# Side chains at the interface: a minibinder for a J domain-containing protein

The starting design is a helical minibinder of 65 residues, modelled against a J domain-containing protein from Verrucomicrobiales.

Target sequence, possibly a single domain of the protein: MANGQDYFSVLGLERRVDLDLGNLQQSYDRRCREVHPDNGGAREDFEVVREAFFTLQSPARRLRHWLETSGIEGTNRGSVPALVADRFEEINSLLQDSETVAQRHRNAQSALVRSMAEAEGLTLQGRLADVREEVAEAAGKLVSRFGNFDRLGPARVAEEAGETVRALTFLEKWEEQLRTAWARAGCW

Starting binder: SPFFSDEDLEAIREIADRQGVPFEELVDYDGISKFFALFLLDQVKKYYPDEYPEYEKFLRKILRR

A model of the two together, with the target as the first chain:
């Protein structure tokens, strides 16, 4: 939501999308102490500091915030990048398989069928781990653009940065879903 | 059957259909090891499709002996 807050300013950080997560954590810890009720802080200030931290911690949300606070709108417009579009079927199929195998394990009445579900669960867990690595690699390549975005500025990179926001949003969601499926497949 | 429940037979028929092998070949004592090999092939086909052609060639050749 565009409430006029600049979350970089809230945390005392330079407006840079290529952000060191260690520096982000240190600024968050400092700001939390400054706004703590023991130091006269208000609850509303603490909530803003937390929102700034969680927004800037996510590469997708950080880049979106960086664009929006620079007056660039329409980051939700445009096609899905090919990098993401080419993976929809595979990832959706794996997530479906995770649910199917879990259900088969829960519903199994025989040792044979239960053991088959357990064996497939282990194979699926390995495949999920491989795909999680691919998703992480794709996200890392996109995040590697952030230095150039800072150098050129938001107006110059608006189209590319907007595409990057859309791609990272899908990749971050997929990582969460794949991690959950991976954990479930290992819990027998 | 004392070894195969209705649930078991349904699972075996699924594998038979996907692998193109007559169900009857998988449900007797001579067929049980063949069933497990085909189940493993089915998993490779599903989760590691790039590796499946080599595994299929090797295992189907062995299973015919």
């Amino acid at each position: 939501m565009a409430n006029g807050q600049d979350y970089f300013s809230v945390l005392g950080l330079e407006r840079r999308v290529d952000l060191d997560l260690g520096n982000l954590q240190q600024s968050y810890d400092r700001r939390c102490r400054e706004v703590h009720p023991d130091n006269g802080g208000a609850r509303e200030d603490f909530e803003v500091v937390r929102e700034a931290f969680f927004t800037l911690q996510s590469p997708a949300r950080r880049l979106r915030h960086w664009l929006e606070t620079s007056g660039i709108e329409g980051t939700n417009r445009g096609s899905v990048p090919a990098l993401v579009a080419d993976r929809f079927e595979e990832i959706n199929s794996l997530l479906q398989d995770s649910e199917t195998v879990a259900q088969r394990h829960r519903n199994a009445q025989s040792a044979l069928v239960r053991s088959m579900a357990e064996a497939e669960g282990l194979t699926l867990q390995g495949r999920l781990a491989d795909v999680r690595e691919e998703v992480a690699e794709a996200a890392g390549k996109l995040v590697s653009r952030f230095g150039n975005f800072d150098r050129l500025g938001p107006a110059r990179v608006a189209e590319e940065a907007g595409e990057t926001v859309r791609a990272l949003t899908f990749l971050e969601k997929w990582e969460e879903q794949l991690r959950t499926a991976w954990a479930r497949a290992g819990c027998w | 059957s004392p070894f195969f429940s209705d649930e078991d037979l349904e699972a075996i028929r699924e594998i038979a259909d996907r692998q193109g092998v007559p169900f009857e070949e998988l449900v007797d004592y001579d067929g049980i090891s063949k069933f497990f090999a085909l189940f493993l092939l089915d998993q490779v086909k599903k989760y590691y499709p790039d590796e499946y052609p080599e595994y299929e060639k090797f295992l189907r050749k062995i299973l015919r002996r």

On binder helix 1, E7 and D8 meet the target loop A108 to S110. Binder helix 3 follows the adjoining target helix, placing F35, F36 and F39 against the target's hydrophobic L112 and M116. Farther along, binder Q43, K46, Y47 and Y48 reach a more polar region around target D97, E120, T123 and R127.

Every structure and outcome here is computed, and none is measured. Mutations always refer to the binder.

## 1. F36M+F39Y+Q43H+K46P

Problem: On helix 3, F36 touches target L112, F39 touches target M116, Q43 hydrogen-bonds to target T123, and K46 forms salt bridges with target D97 and E120. What happens when all four change?

Solution: Predicted affinity decreases sharply, and the variant has no reliable placement. Proline removes the charge at 46 and may distort the helix, though any of the mutations could contribute. The start remains the running best.

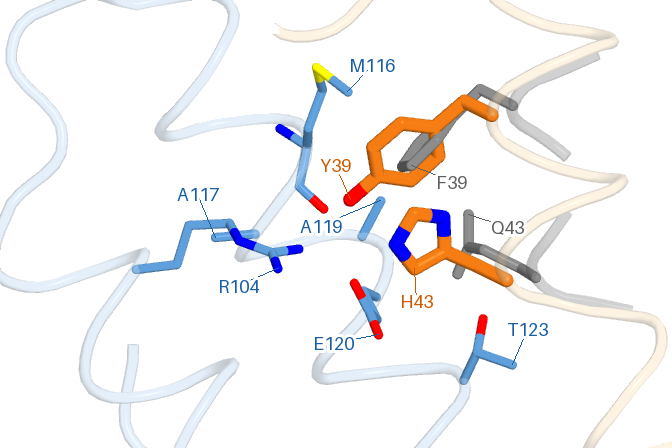
F39Y and Q43H overlaid on the earlier pose, with old side chains gray, new ones orange, and target residues including M116, E120 and T123 blue. Here and below, any dashes link polar atoms that lie close in one sampled model; the text follows the consensus of the predictions, so the two can differ.

## 2. Q43P

Problem: Q43 rests against target E120 and T123 and hydrogen-bonds to the latter. How does proline compare?

Solution: The mutation is predicted to be harmless, but is not kept. P43 touches only target E120, and binder K46 and Y47 lose their polar links to that glutamate. Meanwhile, F35 reaches target L112 and F36 reaches target S115 and M116, so gains may offset losses.

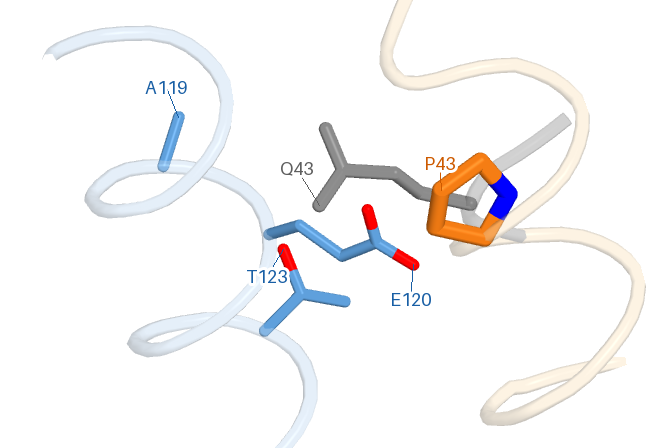
Q43P beside target A119, E120 and T123.

## 3. E7I

Problem: E7, on helix 1, hydrogen-bonds to the backbone of target Q109 and S110 and lies against target A108, Q109 and V113. What does isoleucine do here?

Solution: The modelled interaction gets much weaker, with no dependable pose, and E7 stays. A carboxylate can accept hydrogen bonds from a loop's exposed backbone NH groups. Isoleucine cannot, so an anchor is probably lost.

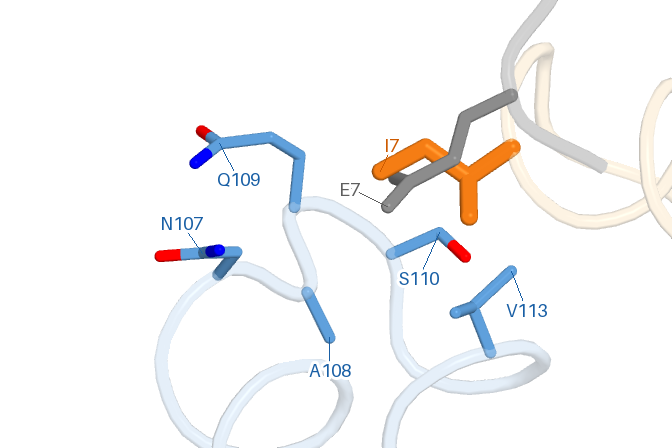
E7I overlaid on the earlier pose, near target A108, Q109, S110 and V113.

## 4. F36W

Problem: F36, on helix 3, contacts only target L112. What follows from enlarging its ring to tryptophan?

Solution: Predicted affinity increases greatly, making this the running best. W36 spans target L112, S115 and M116, although K46 no longer packs against target D97. The broad indole probably buries more nonpolar surface. F36 reaches the same residues in variant 2 without a net gain, so how fully they are covered may matter.

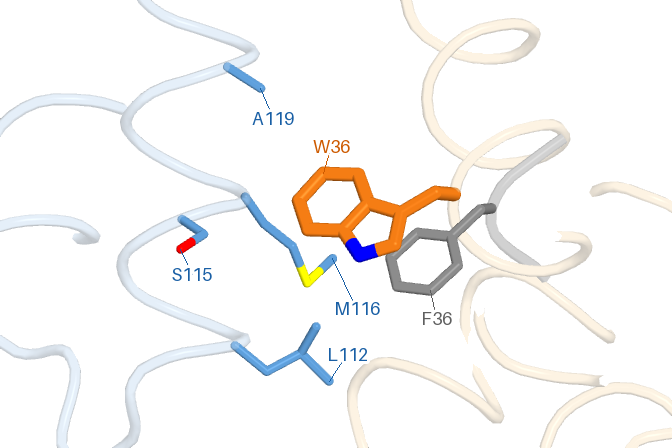
F36W with target L112, S115, M116 and A119.

## 5. Y48R

Problem: Y48, in the loop after helix 3, leans on target T123 and R127 and hydrogen-bonds to the latter's backbone. How does arginine fare?

Solution: It is predicted to be harmful and is dropped. R48 only grazes target T123, and Y47 loses its backbone hydrogen bond to target R127. A new contact between binder F4 and target L112 apparently cannot make up for the looser hold around the loop.

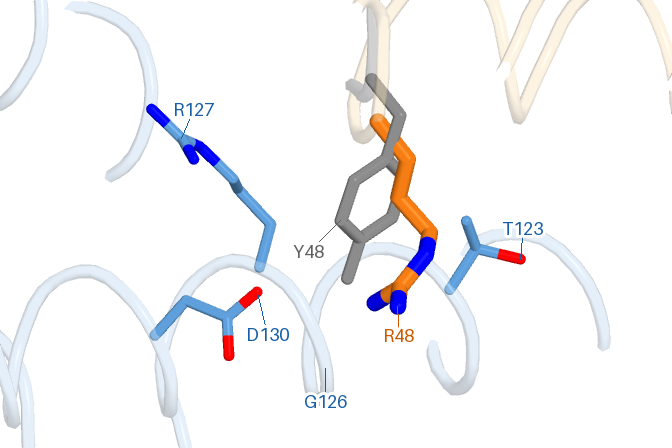
Y48R with target T123, G126, R127 and D130.

## 6. Q43L

Problem: In the running best, Q43 still touches target E120 and T123, but without its hydrogen bond. What is the effect of leucine?

Solution: The modelled interaction gets stronger, and L43 joins W36 in the running best. Leucine retains both contacts and adds target A119, which binder W36 now reaches too. A nonpolar, helix-favoring residue plausibly suits this alanine surface better than an amide does.

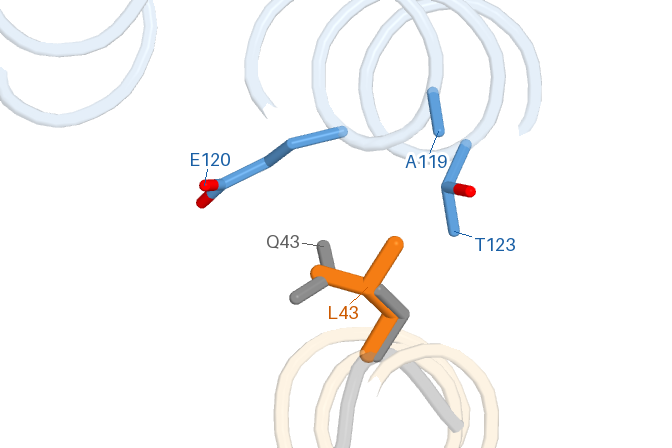
Q43L facing target A119, E120 and T123.

## 7. Y48R

Problem: With L43 present, Y48 contacts target T123 and R127 and hydrogen-bonds to the backbone of target G126 and R127. What does arginine do in this setting?

Solution: Predicted affinity hardly changes, and Y48 is retained. R48 makes no lasting target contact. The contacts do not explain why this is tolerated here yet costly in variant 5, but a mutation's effect can depend on the rest of the binder.

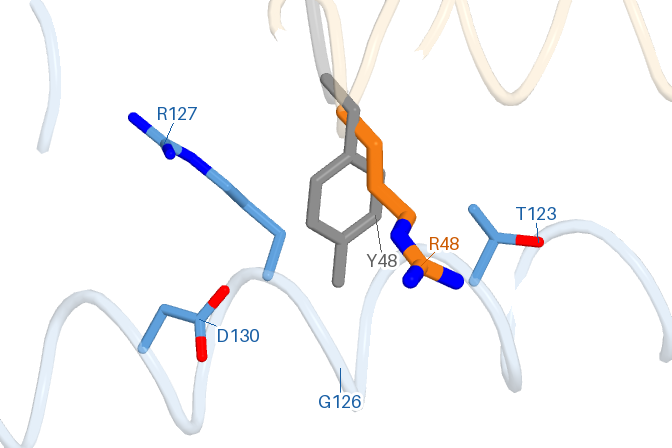
Y48R near target T123, G126, R127 and D130.

## 8. L43Q+Y48R+F58L+R60K

Problem: L43 covers target A119, E120 and T123, while Y48 engages target T123, G126 and R127. Binder F58 and R60, on helix 4, have no persistent target contacts. What does this combination do?

Solution: It is predicted to be very harmful and is discarded. Both Q43 and W36 lose target A119, and K46 loses its salt bridge to target E120. R48 touches target T123 and hydrogen-bonds to the backbone of target G126, while binder L58 and K60 stay off the interface. Undoing Q43L probably accounts for part of the decline.

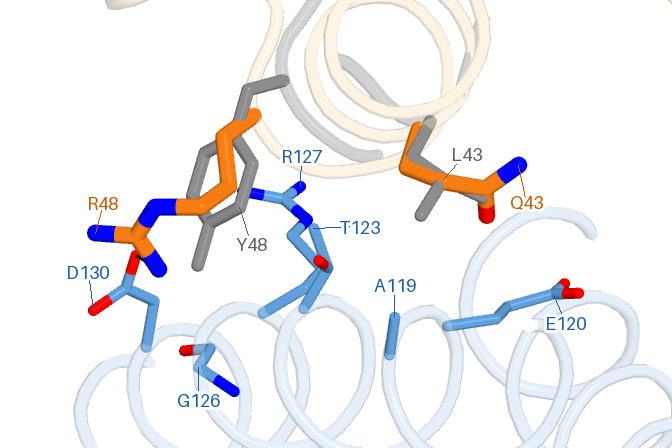
Y48R and L43Q with target A119, E120, T123, G126 and R127.

## 9. D8T+F35W+L43H+Y47D

Problem: D8 hydrogen-bonds to target S110, F35 touches target L112 and M116, and L43 covers target A119, E120 and T123. Y47 nestles among target L94, D97, E120, T123, L124 and R127. How does the interface respond?

Solution: The modelled interaction gets far weaker, no convincing pose emerges, and the running best stands. Y47D is a plausible cause, since it replaces a well-surrounded ring with a negative charge near two target acids. Its share cannot be separated from the others.

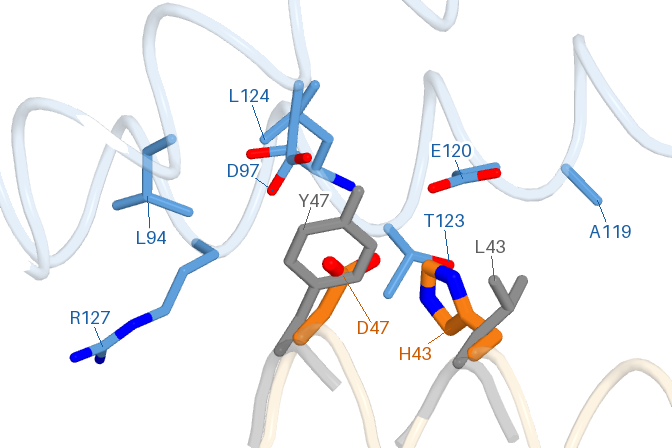
Y47D and L43H overlaid on the earlier pose, with target L94, D97, A119, E120, L124 and R127.

## 10. D8E

Problem: D8, on helix 1, hydrogen-bonds to target S110 and touches target L112. Glutamate keeps the charge and adds a methylene group. What results?

Solution: Predicted affinity decreases steeply, so D8 stays. E8 touches both target residues but lacks the hydrogen bond, and W36 loses target A119. The shorter aspartate seems to hold its carboxylate at a distance that suits the serine.

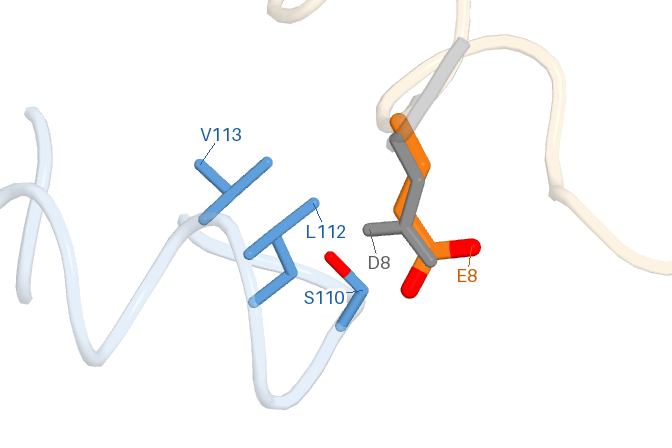
D8E beside target S110, L112 and V113.

## 11. A11S+L43M+Y47E+Y48F

Problem: A11 touches target M116, and L43 meets target A119, E120 and T123. Both tyrosines lie against target T123 and R127, with Y47 also hydrogen-bonding to target E120 and Y48 to the target backbone. What comes of replacing all four?

Solution: The set is predicted to be strongly harmful and is not adopted. The binder cannot be placed with confidence. As in variant 9, an acid at 47 may be repelled by target D97 and E120, though the other mutations could also matter.

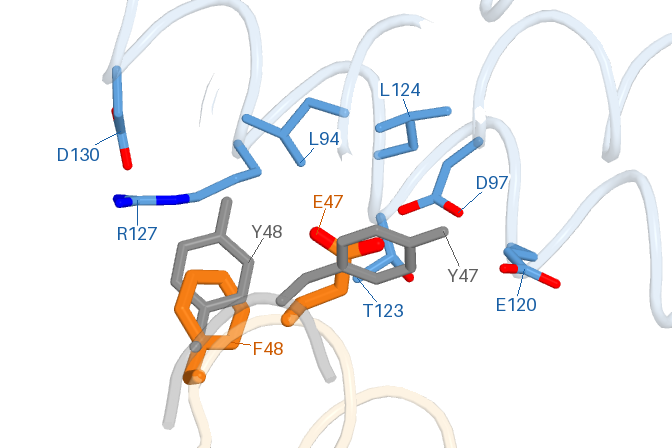
Y47E and Y48F overlaid on the earlier pose, among target D97, E120, T123 and R127.

## 12. I32L+S33A+F39Y+L40I

Problem: Along helix 3, I32 brushes target L112, S33 has no regular partner, F39 rests on target M116, and L40 skims target A119. How do these mutations play out?

Solution: Predicted affinity increases, and all four enter the running best. Y39 keeps the packing on target M116 and adds a hydrogen bond to its backbone. Binder L32 remains marginal, while A33 and I40 make no sustained contact. The new bond is a likely contributor, and alanine may steady the helix, but neither effect is isolated.

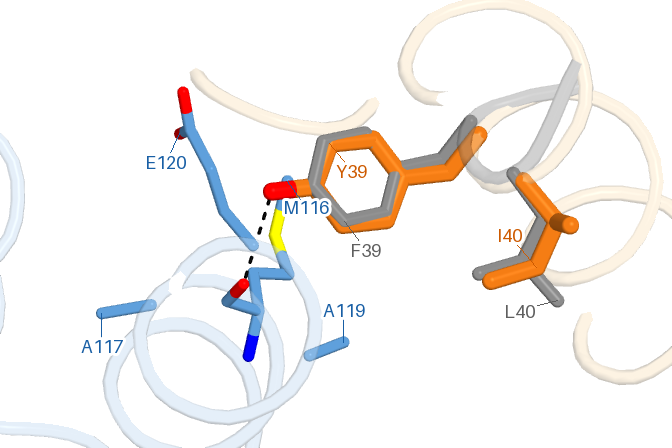
F39Y and L40I with target M116, A117, A119 and E120.

## 13. E7R+F35W+Y39H+Y48F

Problem: E7 hydrogen-bonds to target Q109 and S110, F35 and Y39 contact target M116, and Y48 bonds to the backbone of target G126 and R127. What is the combined effect?

Solution: A large decrease in predicted affinity leaves the running best unchanged, and the variant's pose is uncertain. Arginine cannot accept hydrogen bonds as glutamate does, which fits variant 3, although the aromatic changes may add to the cost.

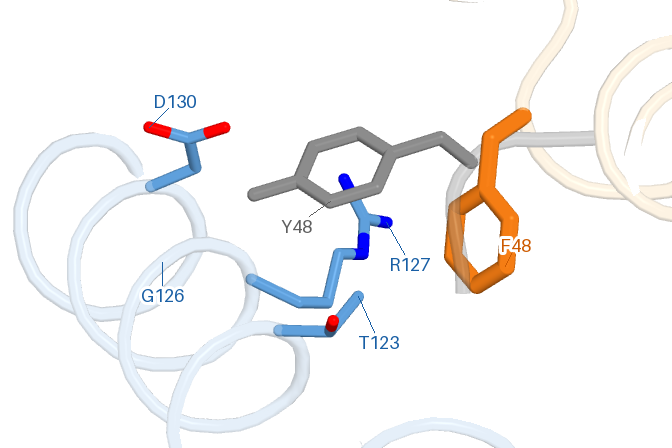
Y48F overlaid on the earlier pose, near target T123, G126 and R127.

## 14. E7L+F35L+Y39W+Y48D

Problem: Again, E7 holds the target loop, F35 and Y39 meet target M116, and Y48 lies against target T123 and R127. How do these replacements compare?

Solution: The modelled interaction gets much weaker, and none is kept. L7 touches target Q109 without hydrogen bonds, and D48 leaves the interface. L35 and F4 contact target L112, while W39 preserves the packing and backbone bond at target M116. Lost anchoring at both ends of the interface is a reasonable, unproven explanation.

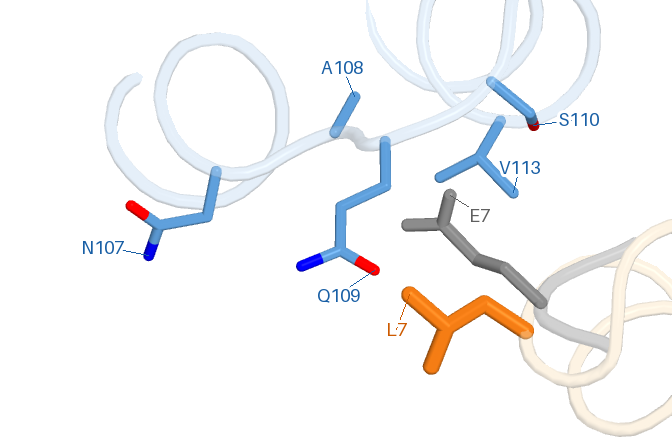
E7L with target A108, Q109, S110 and V113.

## 15. Y48H

Problem: Y48 sits against target T123 and R127 and bonds to the backbone of target G126 and R127. What does the smaller histidine ring do?

Solution: The swap is predicted to be harmless, though the running best keeps tyrosine. H48 contacts target G126 and R127 and hydrogen-bonds to the backbone of target T123, while Y47 gains a bond to target D97. Another polar ring can apparently fill a similar role.

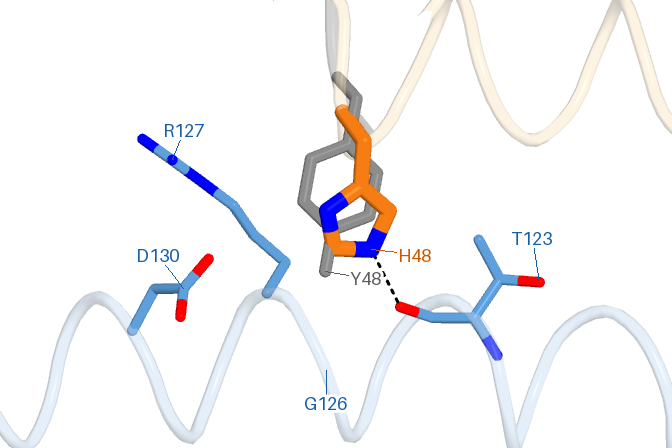
Y48H beside target T123, G126 and R127.

## 16. L43P

Problem: L43, within helix 3, now touches target A119 and E120. What happens with proline in its place?

Solution: Predicted affinity decreases markedly, no trustworthy pose is found, and L43 stays. Proline matches glutamine in variant 2, so helix disruption alone is an incomplete explanation. Here it also removes leucine's packing, and this interface may be less able to adjust.

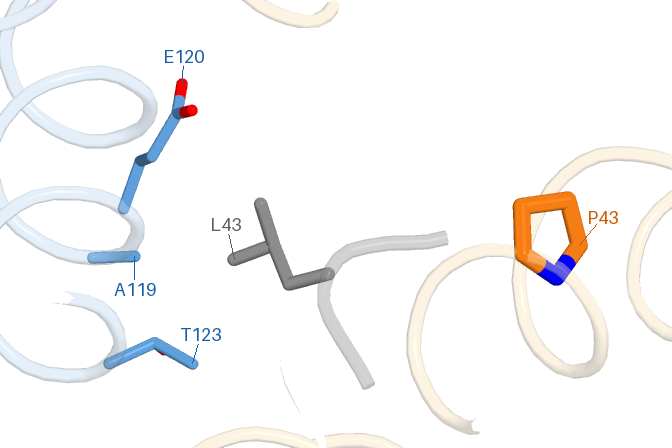
L43P overlaid on the earlier pose, with target A119, E120 and T123.

## What the predictions favor

The overall best is variant 12, which carries I32L+S33A+F36W+F39Y+L40I+Q43L relative to the start. Its predicted affinity is far higher, and its interface is modelled with confidence.

Final binder: SPFFSDEDLEAIREIADRQGVPFEELVDYDGLAKFWALYILDLVKKYYPDEYPEYEKFLRKILRR

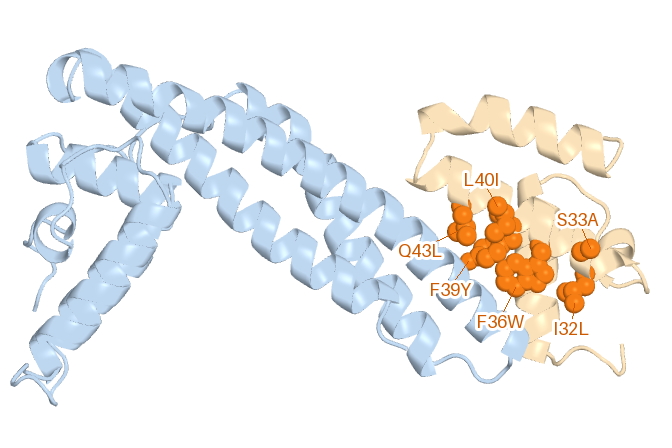
The final complex, with the target pale blue, the binder pale orange, and side chains that differ from the start as orange spheres.

At the target loop around Q109 and S110, the predictions favor precisely placed hydrogen-bond acceptors: glutamate at binder position 7 and aspartate at 8.

Along target L112, S115, M116 and A119, they favor broad nonpolar packing. Tryptophan at binder position 36 and leucine at 43 each have support from a single mutation. Binder A11, F35 and Y39 surround target M116, though Y39 improves the design only as part of a group.

At the polar end, the favored design pairs K46 with target D97 and E120 and seats Y47 against target L94, L124 and their neighbors. Both binder positions change only in combinations, so their individual importance is inferred. Position 48 accepts a hydrogen-bonding ring, either tyrosine or histidine.

The predictions argue against a hydrophobic residue at 7, a longer acid at 8 and, less directly, proline at 46 or an acid at 47. Proline at 43 and arginine at 48 are neutral at best, and can be costly depending on the surrounding sequence.